The target is a Psychrobacter phage tail assembly chaperone protein (E, or 41 or 14).

Target sequence: MSAEKETQSATTLCEFVKLPVGILVDGKRYHDIELTPITVGQSYAASMNARETDLQVLVDLATMTHVPALGRALTYDELDSASRQDGQRLEIARIALEKKEREQATKSA

Starting antibody Fv, numbered sequentially along each chain: VH: EVTLKESGPALVKPTQTLTLTCTFSGFSLSAPLVVVGWIRQPPGKALEWLANISSTDIKVYNPSLKNRLTISKDTSKNQVVLTMTNMDPVDTATYYCARLYDSMFDVWGQGTMVTVSS VL: DIQMTQSPSSLSASVGDRVTITCLASEDISKFLAWYQQKPGKAPKLLIYAASNLFSGVPSRFSGSGSGTDYTLTISSLQPEDFATYYCQQSYRPPYTFGGGTKVEIK

Folding the sequences together gives this model.
Amino acid sequence: MSAEKETQSATTLCEFVKLPVGILVDGKRYHDIELTPITVGQSYAASMNARETDLQVLVDLATMTHVPALGRALTYDELDSASRQDGQRLEIARIALEKKEREQATKSA
Amino acid sequence: EVTLKESGPALVKPTQTLTLTCTFSGFSLSAPLVVVGWIRQPPGKALEWLANISSTDIKVYNPSLKNRLTISKDTSKNQVVLTMTNMDPVDTATYYCARLYDSMFDVWGQGTMVTVSS
Amino acid sequence: DIQMTQSPSSLSASVGDRVTITCLASEDISKFLAWYQQKPGKAPKLLIYAASNLFSGVPSRFSGSGSGTDYTLTISSLQPEDFATYYCQQSYRPPYTFGGGTKVEIK
């Protein structure tokens, strides 16, 4: 049962994060975050809508960072305005997510 | 194929509590990023969002409904349940459940008509 | 709450006409806007998401545009099957709100 459920959800990995400060969106702070991997296509699509001065690493991180209470990913500006503490927590979560992705791939092999 | 279907009573009396069940297939509410929501539409009127529930049990309600709503899920049955208290004739509407994925309600149930009448 | 003002409330057009429907948000919604088509007795169907992205299976005569508070749905050449009511919806933040609808009638 666990293995079958893991196999069905294996194409969508996630890292759950509760942010200490919370991302500010229209005066409200959101603490509950789901990070998921993005494809090269998703990264490219996000980059095509980015400003010339936007940093690629933040474009990608915003695209990966979903807020369940909003039902969507963050915008670049919402992520860019995050507290340094929250930014560090998200980066740690991204690294953990990438490790899970590699481990799942080797486990399937 | 992803499908959702609403079930519940077609007729309720004023002050009663409405319980609606959304049964879905082709996706799991245990998967990341998946949200199921409820939307209603009074006859001949616009759509009104009611509530969402996420795979991580994050619940969001339309504040205009003054805590009349409760949303819950049973992941093992592929069901989401909406309860709405103190029904009134103005709540007469078609009630839809729909999947929210990445900012869009991409798949909708057929809807169930609920009439509130004495 | 973000209010969505949709216009016109109804219109009549001939097959082949270019039809434009507008949606104004009460505040900047950063292109988090969806368009739905609803036929009588049926559930809404998603047409456009993120203001301008065509949903899978939707005919290319449908297009969306806009930014900030002003958004537009365009049907480049109206077909008989396009007789329906169209709704915009902001997906920026809860409560998610819908426009009042635009009923498109074929002359």
């Amino acid at each position: 049962m666990s293995a079958e459920k893991e196999t069905q959800s294996a194409t969508t990995l996630c890292e759950f994060v509760k942010l200490p400060v919370g991302i500010l969106v229209d005066g409200k702070r959101y603490h509950d975050i789901e990070l998921t991997p993005i494809t090269v296509g998703q990264s490219y699509a996000a980059s095509m809508n980015a400003r010339e001065t936007d940093l690629q690493v933040l474009v990608d991180l915003a695209t990966m960072t979903h807020v369940p209470a909003l039902g969507r990913a963050l915008t670049y500006d919402e992520l860019d305005s995050a507290s340094r503490q929250d930014g560090q927590r998200l980066e740690i979560a991204r690294i953990a997510l990438e490790k899970k992705e590699r481990e799942q791939a080797t486990k399937s092999a | 194929e992803v499908t959702l279907k609403e079930s519940g009573p077609a007729l309720v009396k004023p002050t009663q509590t409405l319980t609606l069940t959304c049964t879905f297939s082709g996706f799991s509410l245990s998967a990341p990023l998946v949200v199921v929501g409820w939307i209603r539409q009074p006859p001949g009127k616009a759509l009104e969002w009611l509530a969402n529930i996420s795979s991580t049990d994050i619940k969001v309600y339309n504040p205009s409904l003054k805590n009349r709503l409760t949303i819950s899920k049973d992941t093992s049955k592929n069901q989401v349940v909406l309860t709405m208290t103190n029904m009134d004739p103005v709540d007469t509407a078609t009630y839809y459940c729909a999947r929210l994925y990445d900012s869009m309600f991409d798949v909708w149930g057929q809807g169930t008509m609920v009439t509130v009448s004495s | 709450d973000i209010q969505m003002t949709q216009s016109p409330s109804s219109l009549s057009a001939s097959v082949g006409d270019r039809v434009t429907i507008t949606c104004l948000a009460s505040e900047d919604i950063s292109k988090f806007l969806a368009w739905y088509q609803q036929k009588p007795g049926k559930a809404p169907k998603l047409l456009i998401y993120a203001a301008s992205n065509l949903f899978s299976g939707v005919p290319s005569r449908f297009s969306g545009s806009g930014s900030g508070t002003d958004y537009t749905l365009t049907i480049s050449s109206l077909q008989p099957e396009d007789f329906a009511t169209y709704y915009c919806q902001q997906s920026y933040r809860p409560p998610y709100t819908f426009g009042g609808g635009t009923k498109v009638e074929i002359k």

Every structure and binding effect described here is a computed prediction, and none has been measured.

## Variant 1

How does H:L33I, in CDR-H1, rate as a change to predicted binding?

It is most likely beneficial, and this variant becomes the reference for further mutations. Both residues make a backbone hydrogen bond to target E34 and rest against T36 and H66 (target residues carry no prefix; H: and L: mark the antibody's heavy and light chains). These unchanged contacts do not explain the gain.

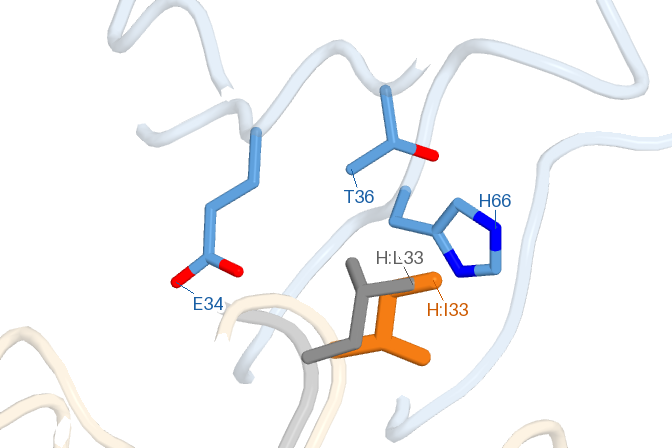
H:L33I is shown near target E34, T36 and H66, with the old side chain gray, the new one orange and target residues blue. Only one of the repeated predictions is pictured each time, with dashes for its possible hydrogen bonds; the text goes by what most predictions agree on, which may be fewer bonds.

## Variant 2

Would H:V60F, in CDR-H2, be expected to bind less well than the reference?

Yes, far less well in the prediction, so H:V60 stays. Valine and phenylalanine both lie against A69. The ring finds no additional partner and may fit poorly where a compact side chain already reaches the target.

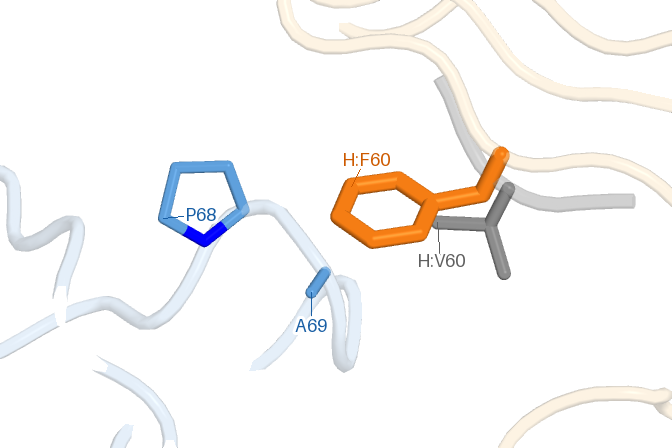
H:V60F is shown with target P68 and A69.

## Variant 3

Is predicted binding tighter, looser or the same with H:A31S, H:P32W, H:L100A and H:S103D together?

It is predicted to be much looser, and the reference stands. Beforehand, in CDR-H1, H:A31 has no stable contact and H:P32 nestles against T12, C14 and T36. In CDR-H3, H:L100 grazes G71, while H:S103 hydrogen-bonds to it, backbone to backbone.

The variant cannot be placed reliably on the target, so its contacts are unknown. Replacing a small, rigid proline with tryptophan could disturb the loop, but no single mutation can be blamed.

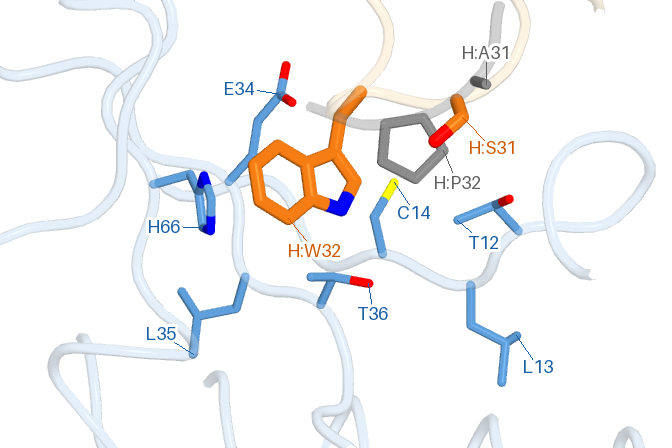
H:P32W and H:A31S are shown with target residues including T12, C14 and T36.

## Variant 4

Would L:R93V, in CDR-L3, be worth keeping?

Yes, predicted binding improves, and this becomes the reference. Arginine forms a salt bridge with D26. Valine gives that up but still touches D26 and also meets L70, while neighbouring L:Y92 gains contact with V25 and D26. Closer nonpolar packing plausibly outweighs the ion pair, whose partners must shed water to meet.

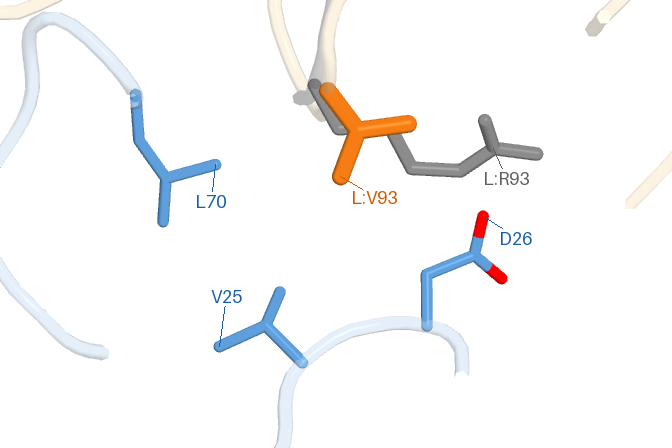
L:R93V is shown with target V25, D26 and L70.

## Variant 5

Do H:I33R, H:V60Y, H:D102Y and L:F32H together tighten or loosen the modelled complex?

They loosen it greatly in the model, and none is kept. H:R33 retains the E34 backbone bond and adds hydrogen bonds to T36 and the backbones of T63 and M64. H:Y60 still meets A69. However, H:D102Y exchanges contact with target H66 and a hydrogen bond to the A73 backbone for contact with M1, and L:F32H keeps R72 but loses T75.

The antibody shifts, and H:T56 loses its hydrogen bond to E34. The new bonds apparently cannot make up for the disrupted arrangement.

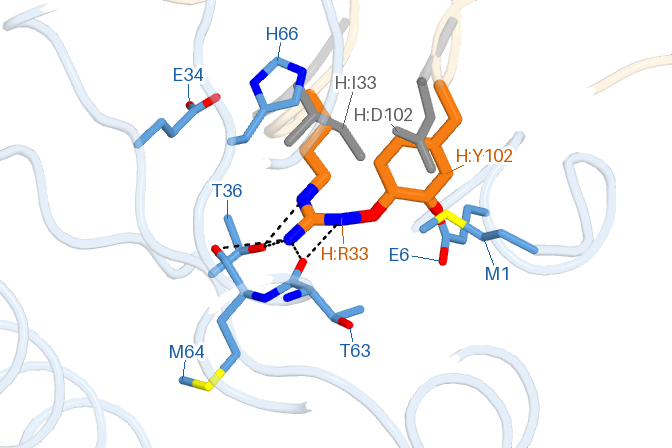
H:I33R and H:D102Y are shown with target residues including M1, E34, T36 and H66.

## Variant 6

How does H:I33K affect the predicted thermodynamic favourability of binding?

It is essentially unaffected, so H:I33 stays. Lysine preserves the E34 backbone bond and the contacts with T36 and H66, and adds a salt bridge to E6. Its long hydrocarbon stem may stand in for isoleucine, while the ion pair brings no evident net benefit.

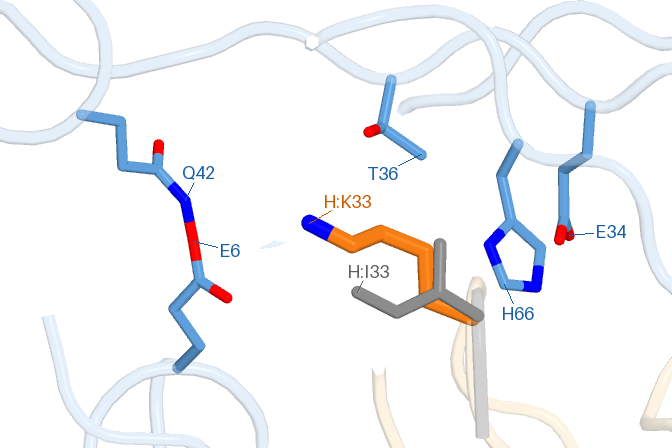
H:I33K is shown with target E6, E34, T36, Q42 and H66.

## Variant 7

How does the combination of H:A31N, H:V35H, H:S54I and H:T56Y rate?

It is most likely very harmful to predicted binding, and is dropped. H:A31N loses a faint contact with T12. H:V35H and H:S54I both press closer to P68, with the histidine hydrogen-bonding to its backbone. H:T56Y lies against E34 but gives up threonine's hydrogen bond to it and its contact with F16.

The antibody shifts: H:P32 trades T12 for E34, H:I33 loses its E34 backbone bond, and H:I58 leaves A69. The combined bulk may push these loops out of register.

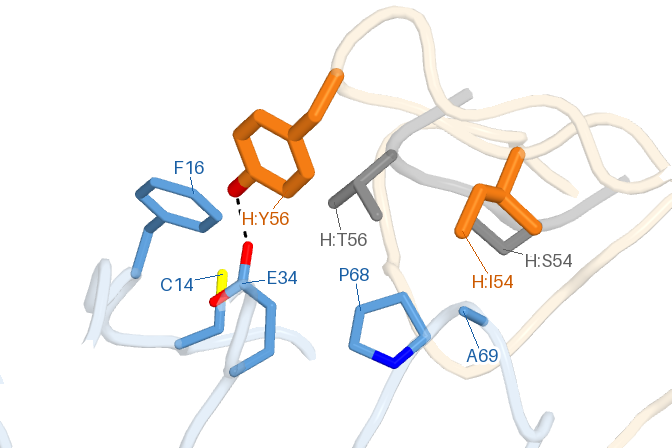
H:T56Y and H:S54I are shown with target C14, F16, E34, P68 and A69.

## Variant 8

Would H:L100S, in CDR-H3, be expected to bind less well than the reference?

Yes, predicted binding weakens, so H:L100 stays. Leucine sits against G71, whereas serine makes no lasting target contact. Elsewhere, H:Y101 gains contact with T7 and H:S103 gains a hydrogen bond to the L70 backbone. These apparently do not replace a nonpolar cover over the glycine, whose lack of a side chain leaves its backbone accessible.

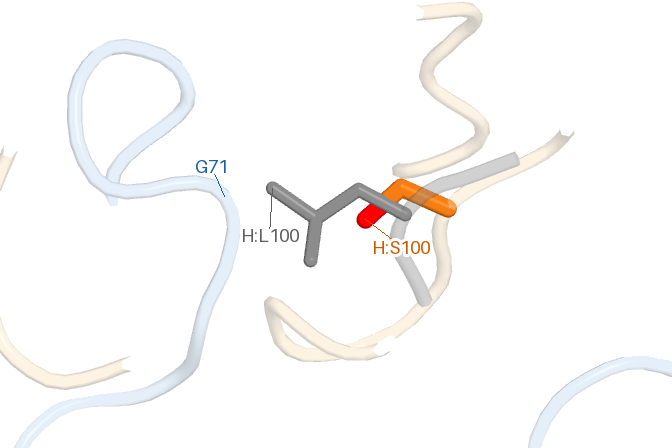
H:L100S is shown with target G71.

## Variant 9

What is the verdict on H:S54V, H:S103A, L:Y92L and L:P94S: tighter, looser or the same?

Much looser, by prediction, and the reference stands. H:S54V firms up contact with P68, and H:S103A keeps the G71 backbone bond while adding contact with R72. L:Y92L retains D26 and its backbone bond to R72, but loses the packing against V25 and R72. L:P94S trades light contacts with Y30, A69 and L70 for equally light ones with K28 and A69.

H:I33 also loses its E34 backbone bond, and H:I58 separates from D32 and A69. The losses span both chains and cannot be assigned to one mutation.

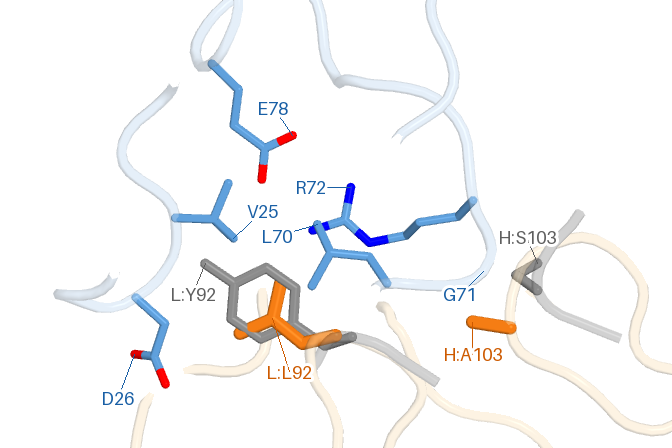
L:Y92L and H:S103A are shown with target residues including V25, D26, G71 and R72.

## Variant 10

If L:Y92D were adopted, would it be worth keeping?

No, predicted binding declines sharply, so L:Y92 stays. Aspartate keeps the backbone bond to R72 and adds a salt bridge with it. However, the ring's packing against V25, D26 and R72 disappears, the new negative charge sits near acidic E78, and the antibody shifts. Lost surface contact and charge repulsion probably both contribute.

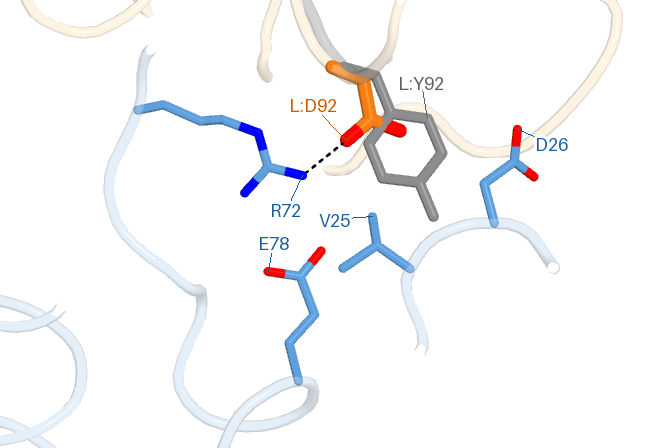
L:Y92D is shown with target V25, D26, R72 and E78.

## Variant 11

In the model, does L:P94Y tighten or loosen the complex?

It loosens the modelled complex considerably, so L:P94 stays. Proline only skims Y30, A69 and L70. Tyrosine settles against A69 and L70 and hydrogen-bonds to the A69 backbone, so the contacts do not explain the decline. Proline's rigidity may help hold CDR-L3 in shape.

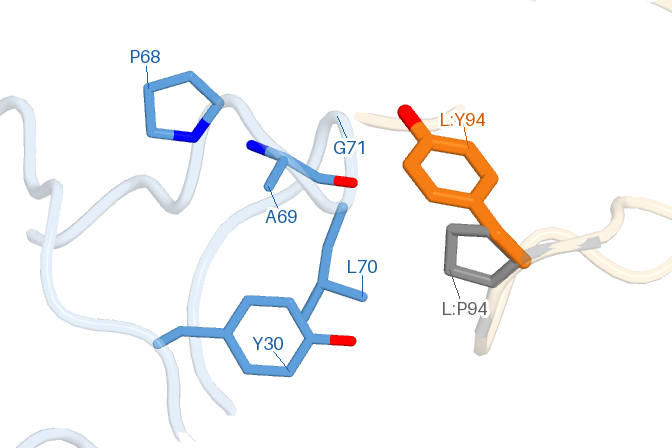
L:P94Y is shown with target Y30, P68, A69, L70 and G71.

## Variant 12

How do H:V35I, H:S55R, H:T56W and H:M104R together affect the computed favourability of binding?

It goes up, and all four enter the new reference. H:I35 rests against P68, which valine only brushes. H:W56 keeps the F16 contact and a hydrogen bond to E34, and also spreads over C14 and E34. H:R55 has only glancing contacts, like the serine it replaces, and neither H:M104 nor H:R104 engages the target steadily. Nearby, H:I58 gains F16 and H:P32 loses T36.

Tryptophan's broad ring and hydrogen-bond donor seem suited to this mixed nonpolar and acidic patch, though no mutation here is tested alone.

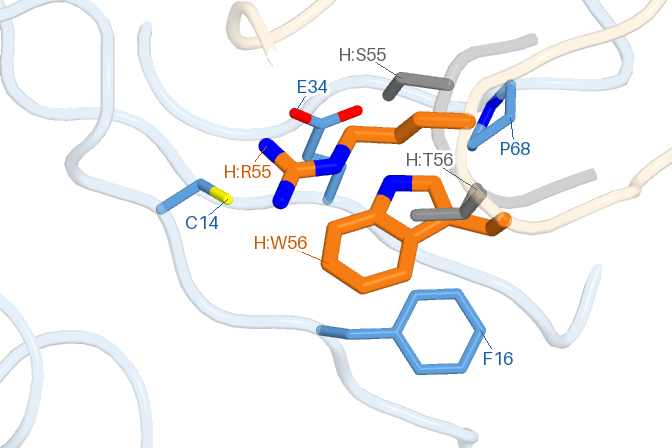
H:T56W and H:S55R are shown with target C14, F16, E34 and P68.

## Variant 13

How do H:I33G, H:S103A, L:V93R and L:Y96H rate as a set?

They are most likely harmful to predicted binding, and are not kept. H:G33 and H:A103 preserve the backbone bonds to E34 and G71 respectively, but glycine loses contact with target H66. L:R93 regains the D26 salt bridge and loses L70, reversing an earlier favourable mutation. L:Y96H reduces a hydrogen bond with the L70 backbone to a slight touch. Although H:P32 recovers T36, thinner contact around H66 and L70 may account for the decline.

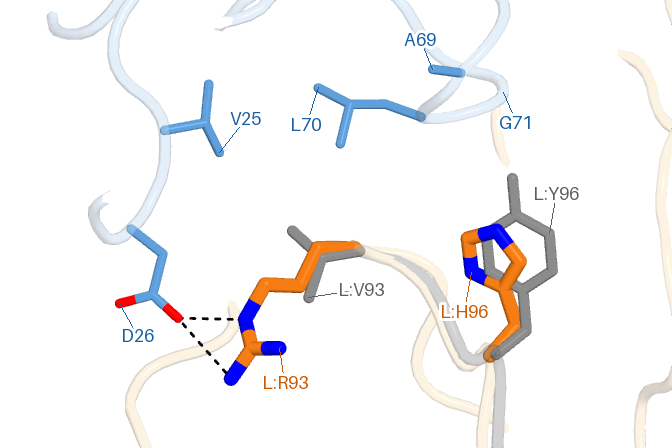
L:V93R and L:Y96H are shown with target V25, D26, A69, L70 and G71.

## Variant 14

Would H:I35N be expected to bind less well than the reference?

Yes, predicted binding is far weaker, so H:I35 stays. Isoleucine offers a nonpolar surface to the ring of P68. The variant has no dependable placement, so asparagine's contacts cannot be read. A polar amide may be costly to bury here.

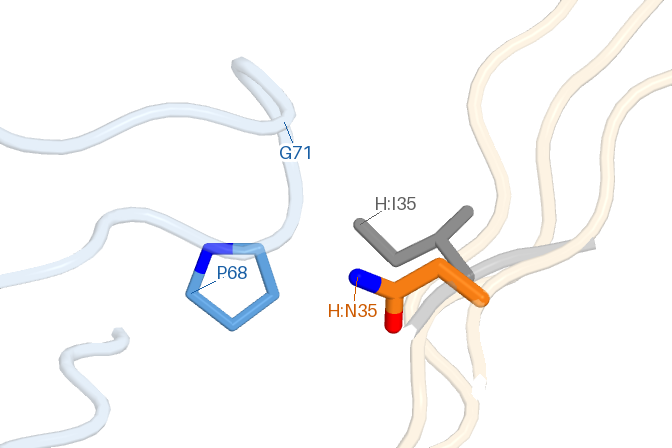
H:I35N, laid onto the reference's pose, is shown with target P68 and G71.

## Variant 15

Is predicted binding tighter, looser or the same with H:I35L, H:W56P, H:I58F and H:V60W?

It is predicted to be looser, and the reference stands. H:I35L leaves only faint contacts with P68 and G71. H:W56P keeps F16 but loses C14 and E34, including the hydrogen bond. H:I58F holds D32 and P68 but releases F16 and A69.

H:V60W adds P68 to its A69 contact, and H:R55 gains F16 and a salt bridge with E34. These gains seem insufficient to offset the lost packing.

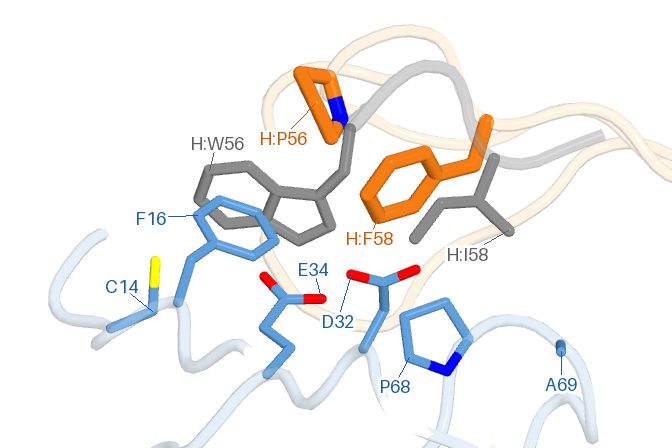
H:I58F and H:W56P are shown with target C14, F16, D32, E34, P68 and A69.

## What the target wants from a binder

The best design is variant 12, which carries H:L33I, H:V35I, H:S55R, H:T56W, H:M104R and L:R93V. It is predicted to bind far better than the starting antibody, and its interface is modelled with confidence.

Final sequence: VH: EVTLKESGPALVKPTQTLTLTCTFSGFSLSAPIVIVGWIRQPPGKALEWLANISRWDIKVYNPSLKNRLTISKDTSKNQVVLTMTNMDPVDTATYYCARLYDSRFDVWGQGTMVTVSS VL: DIQMTQSPSSLSASVGDRVTITCLASEDISKFLAWYQQKPGKAPKLLIYAASNLFSGVPSRFSGSGSGTDYTLTISSLQPEDFATYYCQQSYVPPYTFGGGTKVEIK

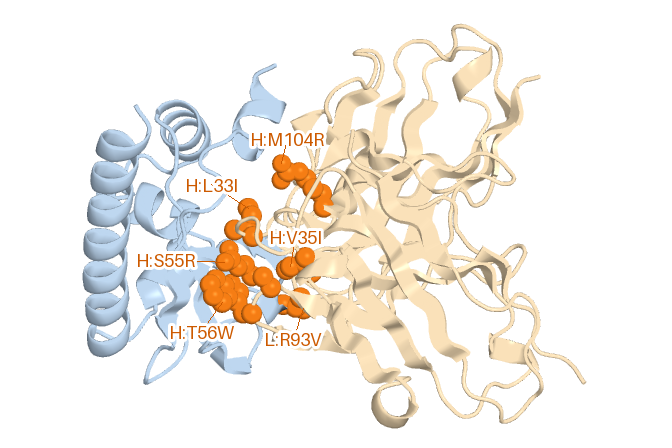
The final complex is shown with the target pale blue, the binder pale orange and side chains that differ from the start as orange spheres.

The predictions favour close packing around backbone hydrogen bonds from H:I33 to E34, H:S103 to G71 and L:Y92 to R72.

On the heavy chain, they favour nonpolar side chains: H:I35 against P68, compact H:V60 against A69 and H:L100 near G71. Isoleucine and lysine serve about equally at H:33. H:P32, H:W56 and H:I58 cover the surface around C14, F16 and P68, while H:D102 bonds to the A73 backbone, though support for these four comes only from combined mutations.

On the light chain, they favour aromatic L:Y92 across V25, D26 and R72, small nonpolar L:V93 beside L70, and proline at L:94. L:F32 against R72 and T75, and L:Y96 bonded to the L70 backbone, complete this side.

The predictions argue against asparagine at H:35, serine at H:100, phenylalanine at H:60, tyrosine at L:94 and an acidic side chain at L:92, near E78. They also disfavour trading packing for a salt bridge, since no variant that gains one improves on its reference.